The target is an ABM domain-containing protein from Actinomycetes.

Target sequence: MTTNQNTNQNTDGAGSDEPVALYGFLTPKDGHREQLRELLASLVEPSRSHRGSLVYRLQEQEDGRFFLYELWASRAELALHHGTAVLKDVLARLPEHLAGAPEAYEGRLVGE

Starting nanobody (VHH) sequence, numbered sequentially along the chain: QLQLVESGGGLVQAGGSLRLSCTASGRDYTLGWFRQGPGKEREFVARISSDGGDTYYADSVKGRFTISRDNAKNTLYLQMNSLKSEDTAVYYCAATIWGNPVSEEFFFSWGKGTRVTVSS

The two are predicted to dock like this:
Amino acid sequence: MTTNQNTNQNTDGAGSDEPVALYGFLTPKDGHREQLRELLASLVEPSRSHRGSLVYRLQEQEDGRFFLYELWASRAELALHHGTAVLKDVLARLPEHLAGAPEAYEGRLVGE
Amino acid sequence: QLQLVESGGGLVQAGGSLRLSCTASGRDYTLGWFRQGPGKEREFVARISSDGGDTYYADSVKGRFTISRDNAKNTLYLQMNSLKSEDTAVYYCAATIWGNPVSEEFFFSWGKGTRVTVSS
């Protein structure tokens, strides 16, 4: 099996105005589910309100993981989001509540 | 507060070796190296898991570069051997919560970079 994430994350041919989708699953440490829920939930409204946020959804899965899906109008607007102090603060605090480093994936919309 | 500071850059002849260091104050993160060559976009070089056990390399550096970390010293390393002129770049260390990314969009904290120049 060839690499799964690293070749698909590089979409340099897509252009700066093409939407970009991101998603991943986050597994809480034992005993940290509520703390992780609260921390992740704190991102939802600020992220949805950010310019260029088309979709920002957080779901708690039946198996106890959290699924986060983001769709951004462009990579430029995604980069502005990633530079915000709120996101950086939350990302710095997340590992305390995570069972391990989660996997993240990037995609492009099909049929748009 | 996560802070990343690179060092060890300099001028080296093609075929030579250089080791970069990055002081990285967070042990729970995946750490990586990116580089930006003259007139080019920043590109992924390598990443290493928080415990040091899982590494991944861009094809252009496989077999020549080795990423490692010493968590007791809060230090990330990049050993660069068999250097080529194409390796000339500013090298950045970076941190992420994710285990598998190669795209810079997933890295939330960055150093200011250290310059490596490979001369013929």

All structures and changes in binding described here are predictions, not measurements.

## Step 1: P101I

With P101I, computed binding goes up relative to the starting design. The binder's Pro101 only grazes target Gln5, whereas Ile101 rests against target Ala104, and the pose shifts. The gain may come from this nonpolar contact or from freeing the backbone of the proline ring. This variant becomes the reference.

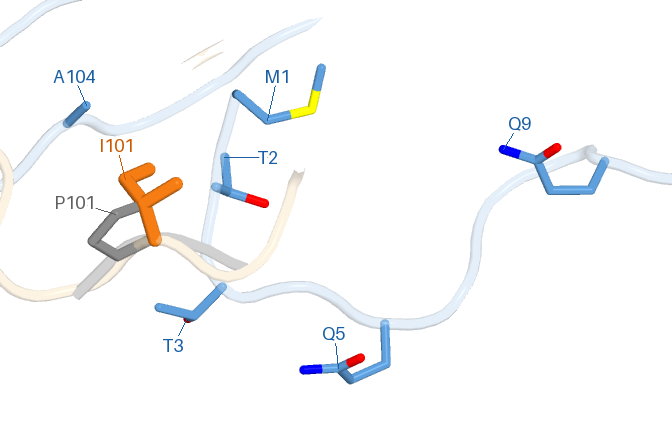
P101I is shown with the old side chain in gray, the new one in orange, and target residues, including Gln5 and Ala104, in blue. Each close-up shows one of several predicted models, with close polar atoms joined by dashes; the discussion ignores those that don't recur across predictions.

## Step 2: Y56F

Y56F is predicted to be neutral. The binder's Tyr56 has a marginal contact with target Gln5, and Phe56 has no lasting contact, so the hydroxyl appears to contribute little. The reference keeps tyrosine.

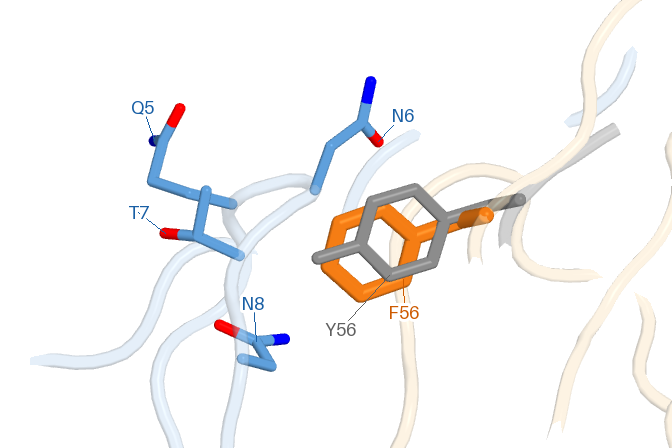
Y56F is shown near target Gln5 and Asn6.

## Step 3: N100G

The N100G variant scores below the reference and is set aside. The binder's Asn100 lies against target Glu103 and hydrogen-bonds to the backbone of target Ala104, while glycine only brushes target Thr2. The pose shifts and contacts form elsewhere, including binder Trp98 with target Leu22, but they apparently do not replace what the amide provides.

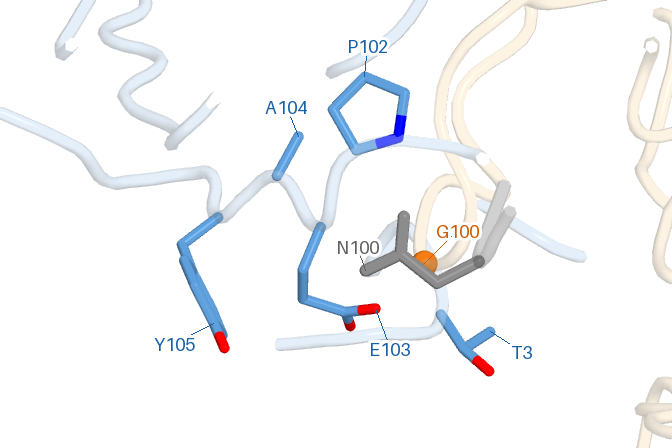
N100G is shown beside target Pro102, Glu103 and Ala104.

## Step 4: V102T and S103R

Together, V102T and S103R are predicted to be beneficial. In a shifted pose, binder Thr102 gives up the contact that valine makes with target Gln5. Binder Ser103 has no steady partner, but Arg103 forms a salt bridge with target Glu106 and lies against target Arg75. The bridge plausibly outweighs repulsion between the arginines, although neither swap is tested alone. Both enter the reference.

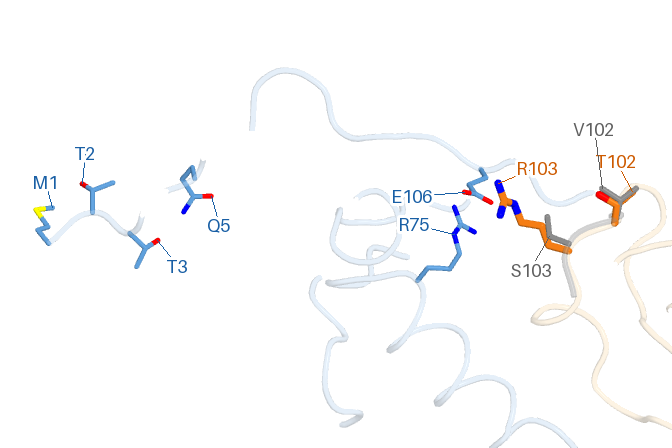
V102T and S103R are shown with target Gln5, Arg75 and Glu106.

## Step 5: E105Y and F108Y

E105Y with F108Y leaves computed binding about level. Binder Tyr105 trades the glutamate's salt bridge with target Arg75 for packing against Arg75 and Leu78 and a hydrogen bond to target Glu106. Binder Tyr108 keeps the phenylalanine's contact with target Leu91 but loses Lys88 and Ala92. Gains and losses may cancel, and the reference is unchanged.

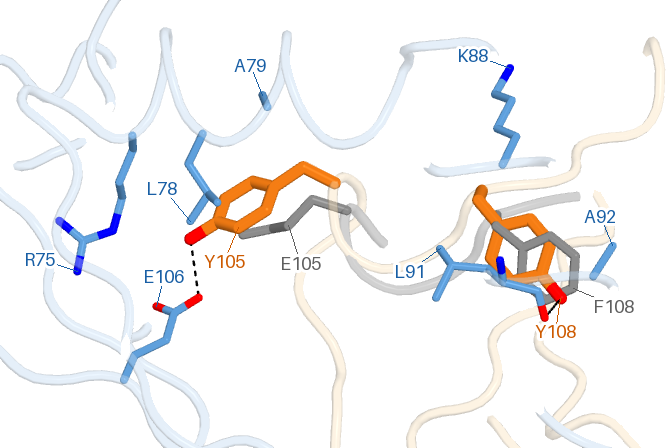
E105Y and F108Y are shown with target Arg75, Leu78, Leu91 and Glu106.

## Step 6: D28G and E105D

The variant carrying D28G and E105D is predicted to bind far better. Binder Gly28 retains little of the aspartate's contact with target Pro95. At binder position 105, the shorter acid keeps the backbone hydrogen bond to target His82 and adds packing and a side-chain hydrogen bond to the same residue. Binder Ile97 also reaches target Leu94.

The salt bridges from binder positions 105 and 103 to target Arg75 and Glu106 both disappear. A close fit at His82 may therefore matter more than charge pairing, though D28G could share the credit. Both swaps are carried forward.

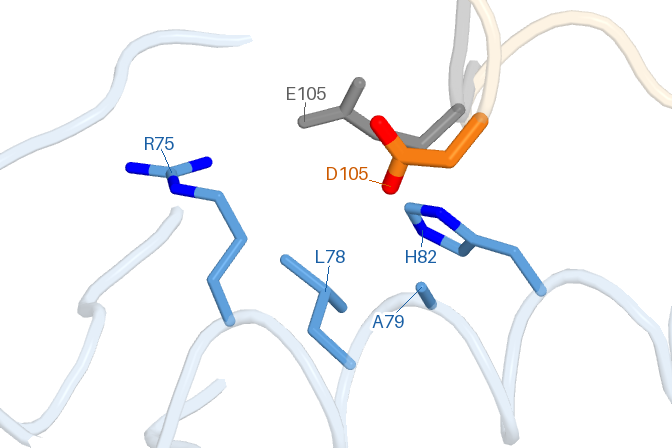
E105D is shown among target Arg75, Leu78, Ala79 and His82.

## Step 7: N100S

N100S sends computed binding sharply down and is not kept. Binder Ser100 hydrogen-bonds to target Glu103 but lacks the asparagine's bond to the backbone of target Ala104. The side-chain bond from binder Asp105 to target His82 also goes. As with glycine, the likely problem is a residue too short to reach the Ala104 backbone.

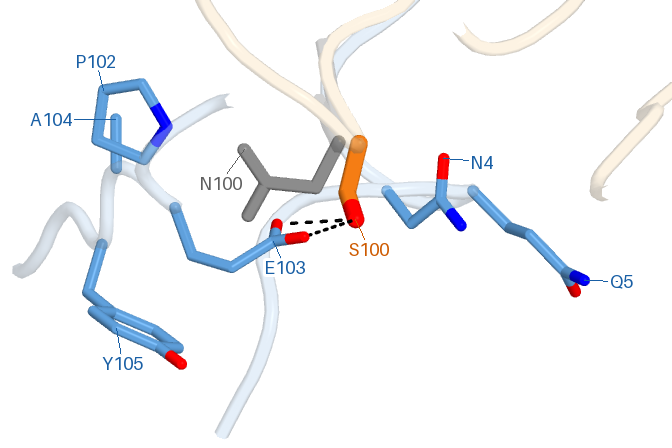
N100S is shown alongside target Glu103, Ala104 and Tyr105.

## Step 8: G99W and R103Y

Combining G99W and R103Y is predicted to be strongly deleterious. Binder Trp99 keeps the glycine's backbone hydrogen bond with target Pro102 and adds packing along target Ala101 to Glu103. Binder Tyr103 removes the like-charge pairing at target Arg75 and touches target Gln9.

However, the pose shifts, and binder Ile97 and Phe108 lose target Pro95 and Ala92, respectively. Added bulk from either swap may displace the loop. The reference stands.

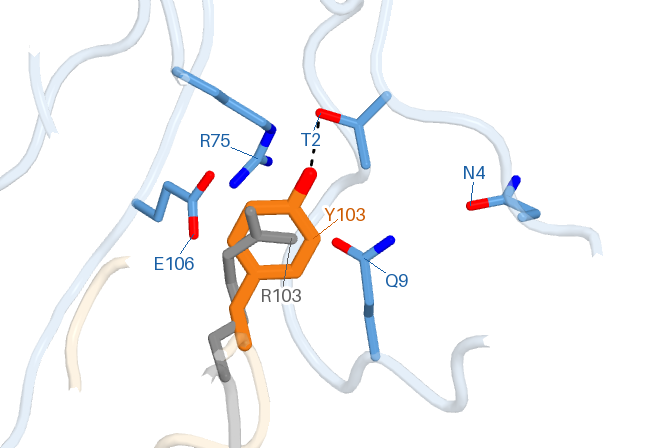
R103Y is shown with target Gln9, Arg75 and Glu106.

## Step 9: T30Y and W98Y

With T30Y and W98Y, the design is predicted to bind worse. Binder Tyr30 meets target Ala101 more fully than threonine does, while Tyr98 keeps target Pro102 and Ala104 but loses Glu103. The smaller ring may cover this target loop less well than tryptophan, although the swaps cannot be separated. Neither is retained.

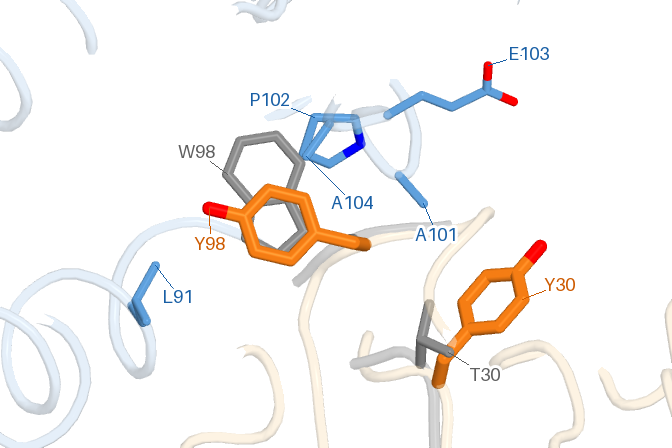
T30Y and W98Y are shown along target Ala101 to Ala104.

## Step 10: D105E and F108D

D105E with F108D scores far below the reference and is dropped. Binder Glu105 regains the salt bridge with target Arg75 but loses the side-chain bond to target His82. Binder Asp108 touches only target Leu91, giving up Lys88 and Ala92, and the pose shifts. A carboxylate probably suits this largely nonpolar patch poorly, but both swaps may contribute.

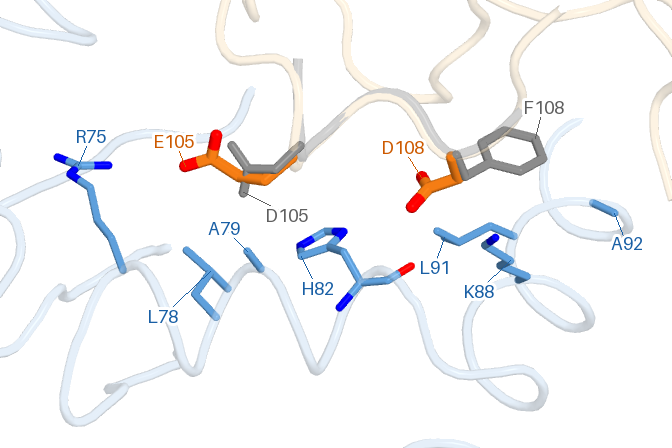
D105E and F108D are shown with target Arg75, His82, Leu91 and Ala92.

## Step 11: T30L and F106A

After T30L and F106A, computed binding goes down steeply. Binder position 30 hardly engages the target with either side chain. Binder Phe106 sits against target Leu22 and His82, whereas alanine only skims His82. Loss of the ring is the likelier cause, though it is not isolated, and the reference stays.

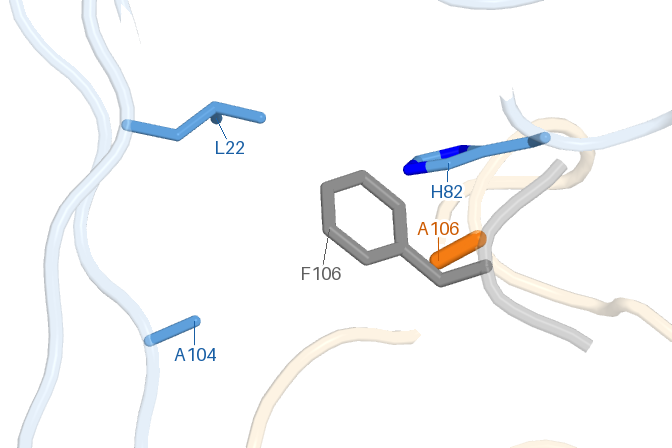
F106A is shown facing target Leu22, His82 and Ala104.

## Step 12: I97T

On its own, I97T is predicted to be strongly deleterious. Binder Ile97 nestles among target Leu91, Leu94, Pro95 and Pro102, while threonine reaches only the leucines. A smaller, polar side chain presumably underfills this hydrophobic pocket. Isoleucine is retained.

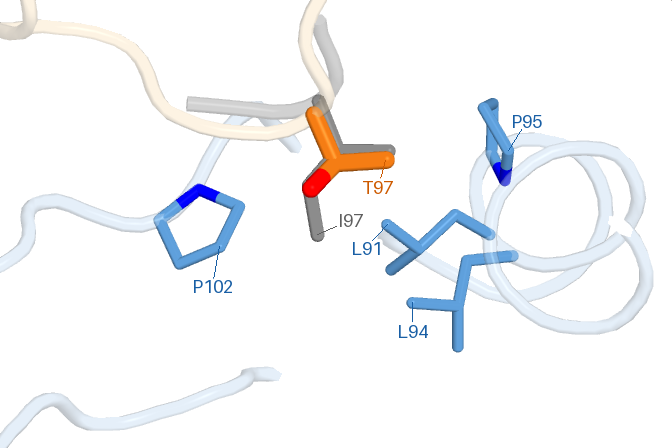
I97T is shown among target Leu91, Leu94, Pro95 and Pro102.

## Step 13: N100W and F106S

The N100W and F106S variant is predicted to bind far worse and is discarded. It cannot be placed reliably on the target, so its contacts are unknown. The swaps remove both the amide that bonds to target Ala104 and the ring that meets target Leu22 and His82, and either loss could matter.

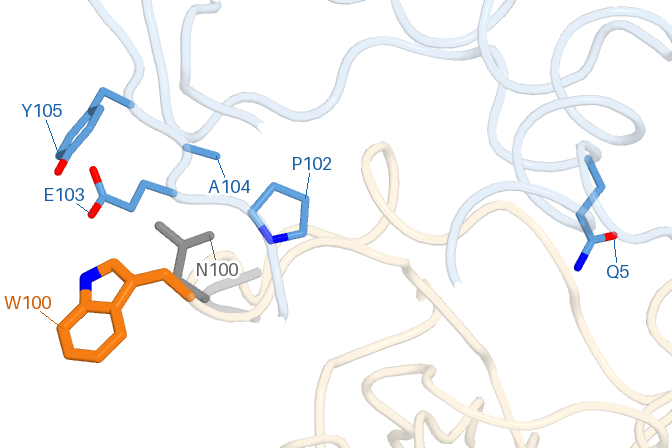
N100W is shown with target Pro102, Glu103 and Ala104.

## Step 14: G28I and F106I

G28I plus F106I scores far below the reference, which is kept. The modelled pose is too uncertain to assign new contacts. Binder Gly28 is peripheral, near target Pro95, so one reading is that isoleucine cannot replace the binder's Phe106 ring. A cost from losing glycine's flexibility is also possible.

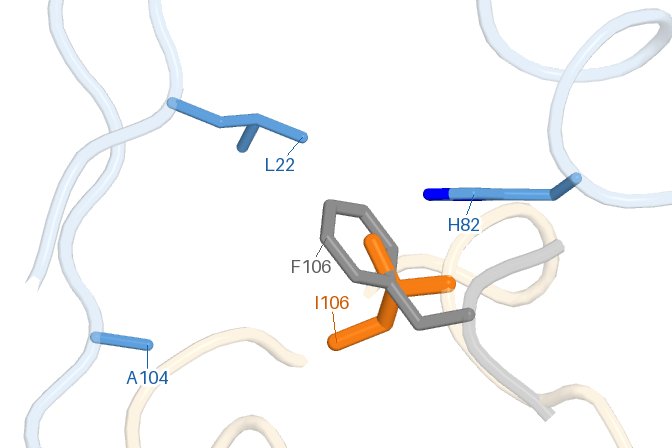
F106I is shown with target Leu22, His82 and Ala104.

## Step 15: Y56H and I97W

Pairing Y56H with I97W brings computed binding down by a large margin, and no dependable pose emerges. In the reference, binder Tyr56 merely grazes target Asn6, while Ile97 occupies the hydrophobic pocket. Tryptophan may be too large for that site, though no contacts confirm this. Neither swap is adopted.

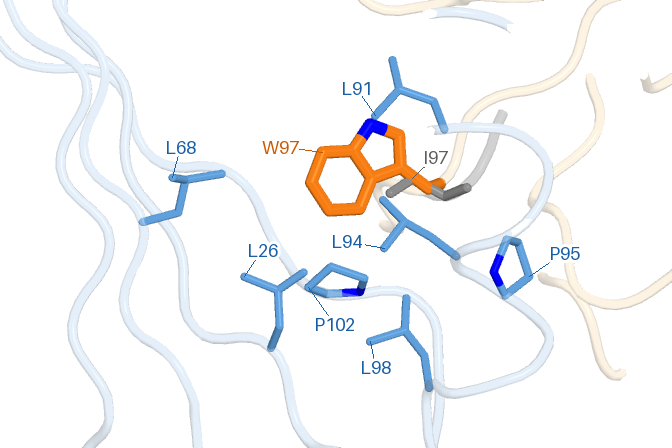
I97W is shown with target Leu91, Leu94, Pro95 and Leu98.

## Step 16: I97L and D105E

I97L together with D105E is predicted to be highly deleterious. Binder Leu97 keeps all the isoleucine's partners and adds target Leu98, so its contacts do not explain the drop. Binder Glu105 again exchanges the side-chain bond with target His82 for the Arg75 salt bridge, and binder Tyr29 and Phe108 lose their packing against target Ala92. These changes, or leucine's different shape, may be responsible. The reference is unchanged.

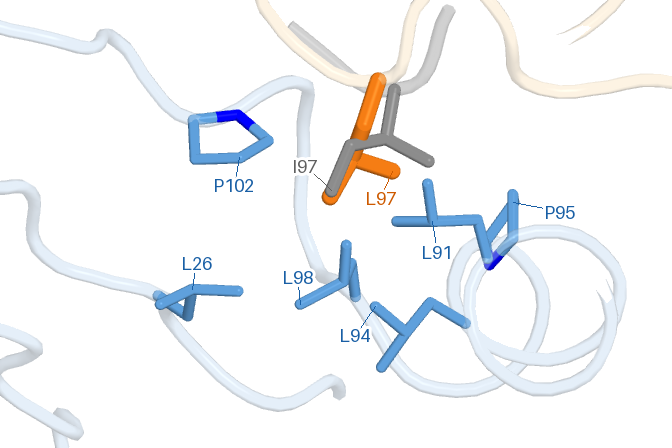
I97L is shown among target Leu91, Leu94, Leu98 and Pro102.

## Step 17: I97V and F108D

A design with I97V and F108D is predicted to bind much worse and is not carried forward. Binder Val97 falls short of target Pro102, Asp108 again loses target Lys88 and Ala92, and the pose shifts. Thinner hydrophobic packing at both positions is a plausible cause.

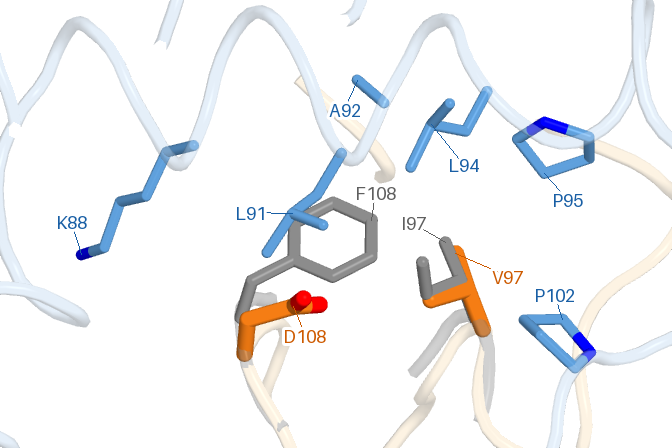
I97V and F108D are shown with target Lys88, Leu91, Ala92 and Pro102.

## Step 18: W98Q and D105G

W98Q with D105G scores far below the reference, and its placement on the target is unresolved. The swaps remove the ring that covers target Pro102 to Ala104 and the carboxylate that bonds to target His82. Either loss could account for the result, and neither swap is kept.

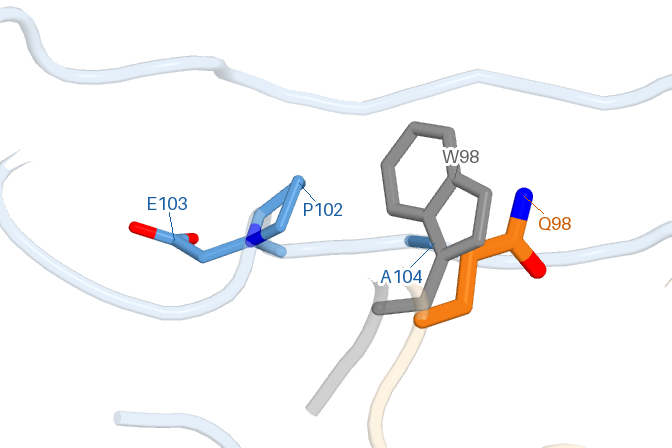
W98Q is shown beside target Pro102, Glu103 and Ala104.

## The resulting design and the target's preferences

The best design overall is the reference from step 6, which carries D28G, P101I, V102T, S103R and E105D. It is predicted to bind far better than the start, and its interface is modelled with confidence.

Final sequence: QLQLVESGGGLVQAGGSLRLSCTASGRGYTLGWFRQGPGKEREFVARISSDGGDTYYADSVKGRFTISRDNAKNTLYLQMNSLKSEDTAVYYCAATIWGNITREDFFFSWGKGTRVTVSS

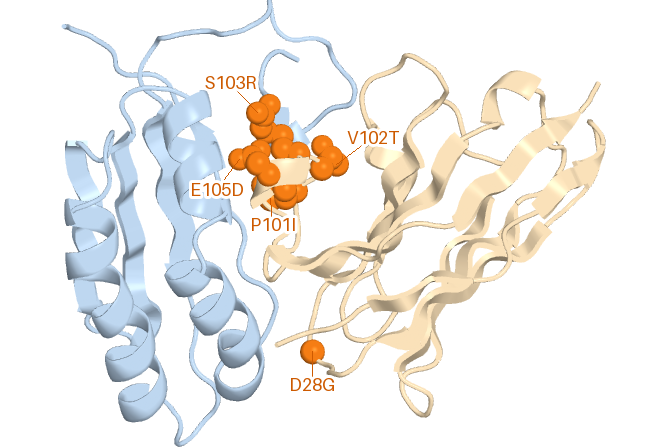
The final complex is shown with the target in pale blue, the binder in pale orange, and side chains that differ from the start as orange spheres.

The predictions favor an interface carried mainly by binder residues 97 to 108, with binder Tyr29 adding a hydrogen bond to the backbone of target Ala92. Single swaps give the clearest preferences: Ile97 for the pocket formed by target Leu91, Leu94, Pro95 and Pro102, Asn100 for bonding to the backbone of target Ala104, and Ile101 over proline beside it.

Paired swaps suggest the rest less firmly. They favor binder Trp98 and a small Gly99 along the target's Pro102 loop, aromatic Phe106 against target Leu22 and His82, and an aromatic ring at binder position 108 against target Leu91. The short acid of binder Asp105 appears to suit target His82. Binder Gly28, Thr102 and Arg103 belong to favorable pairs, but their individual value is unknown.

The predictions disfavor smaller or polar replacements at the binder's hydrophobic anchors, shortening its Asn100, and probably bulky rings at its positions 97 and 99. They also argue against pursuing extra contacts or salt bridges at the expense of the existing packing and hydrogen bonds.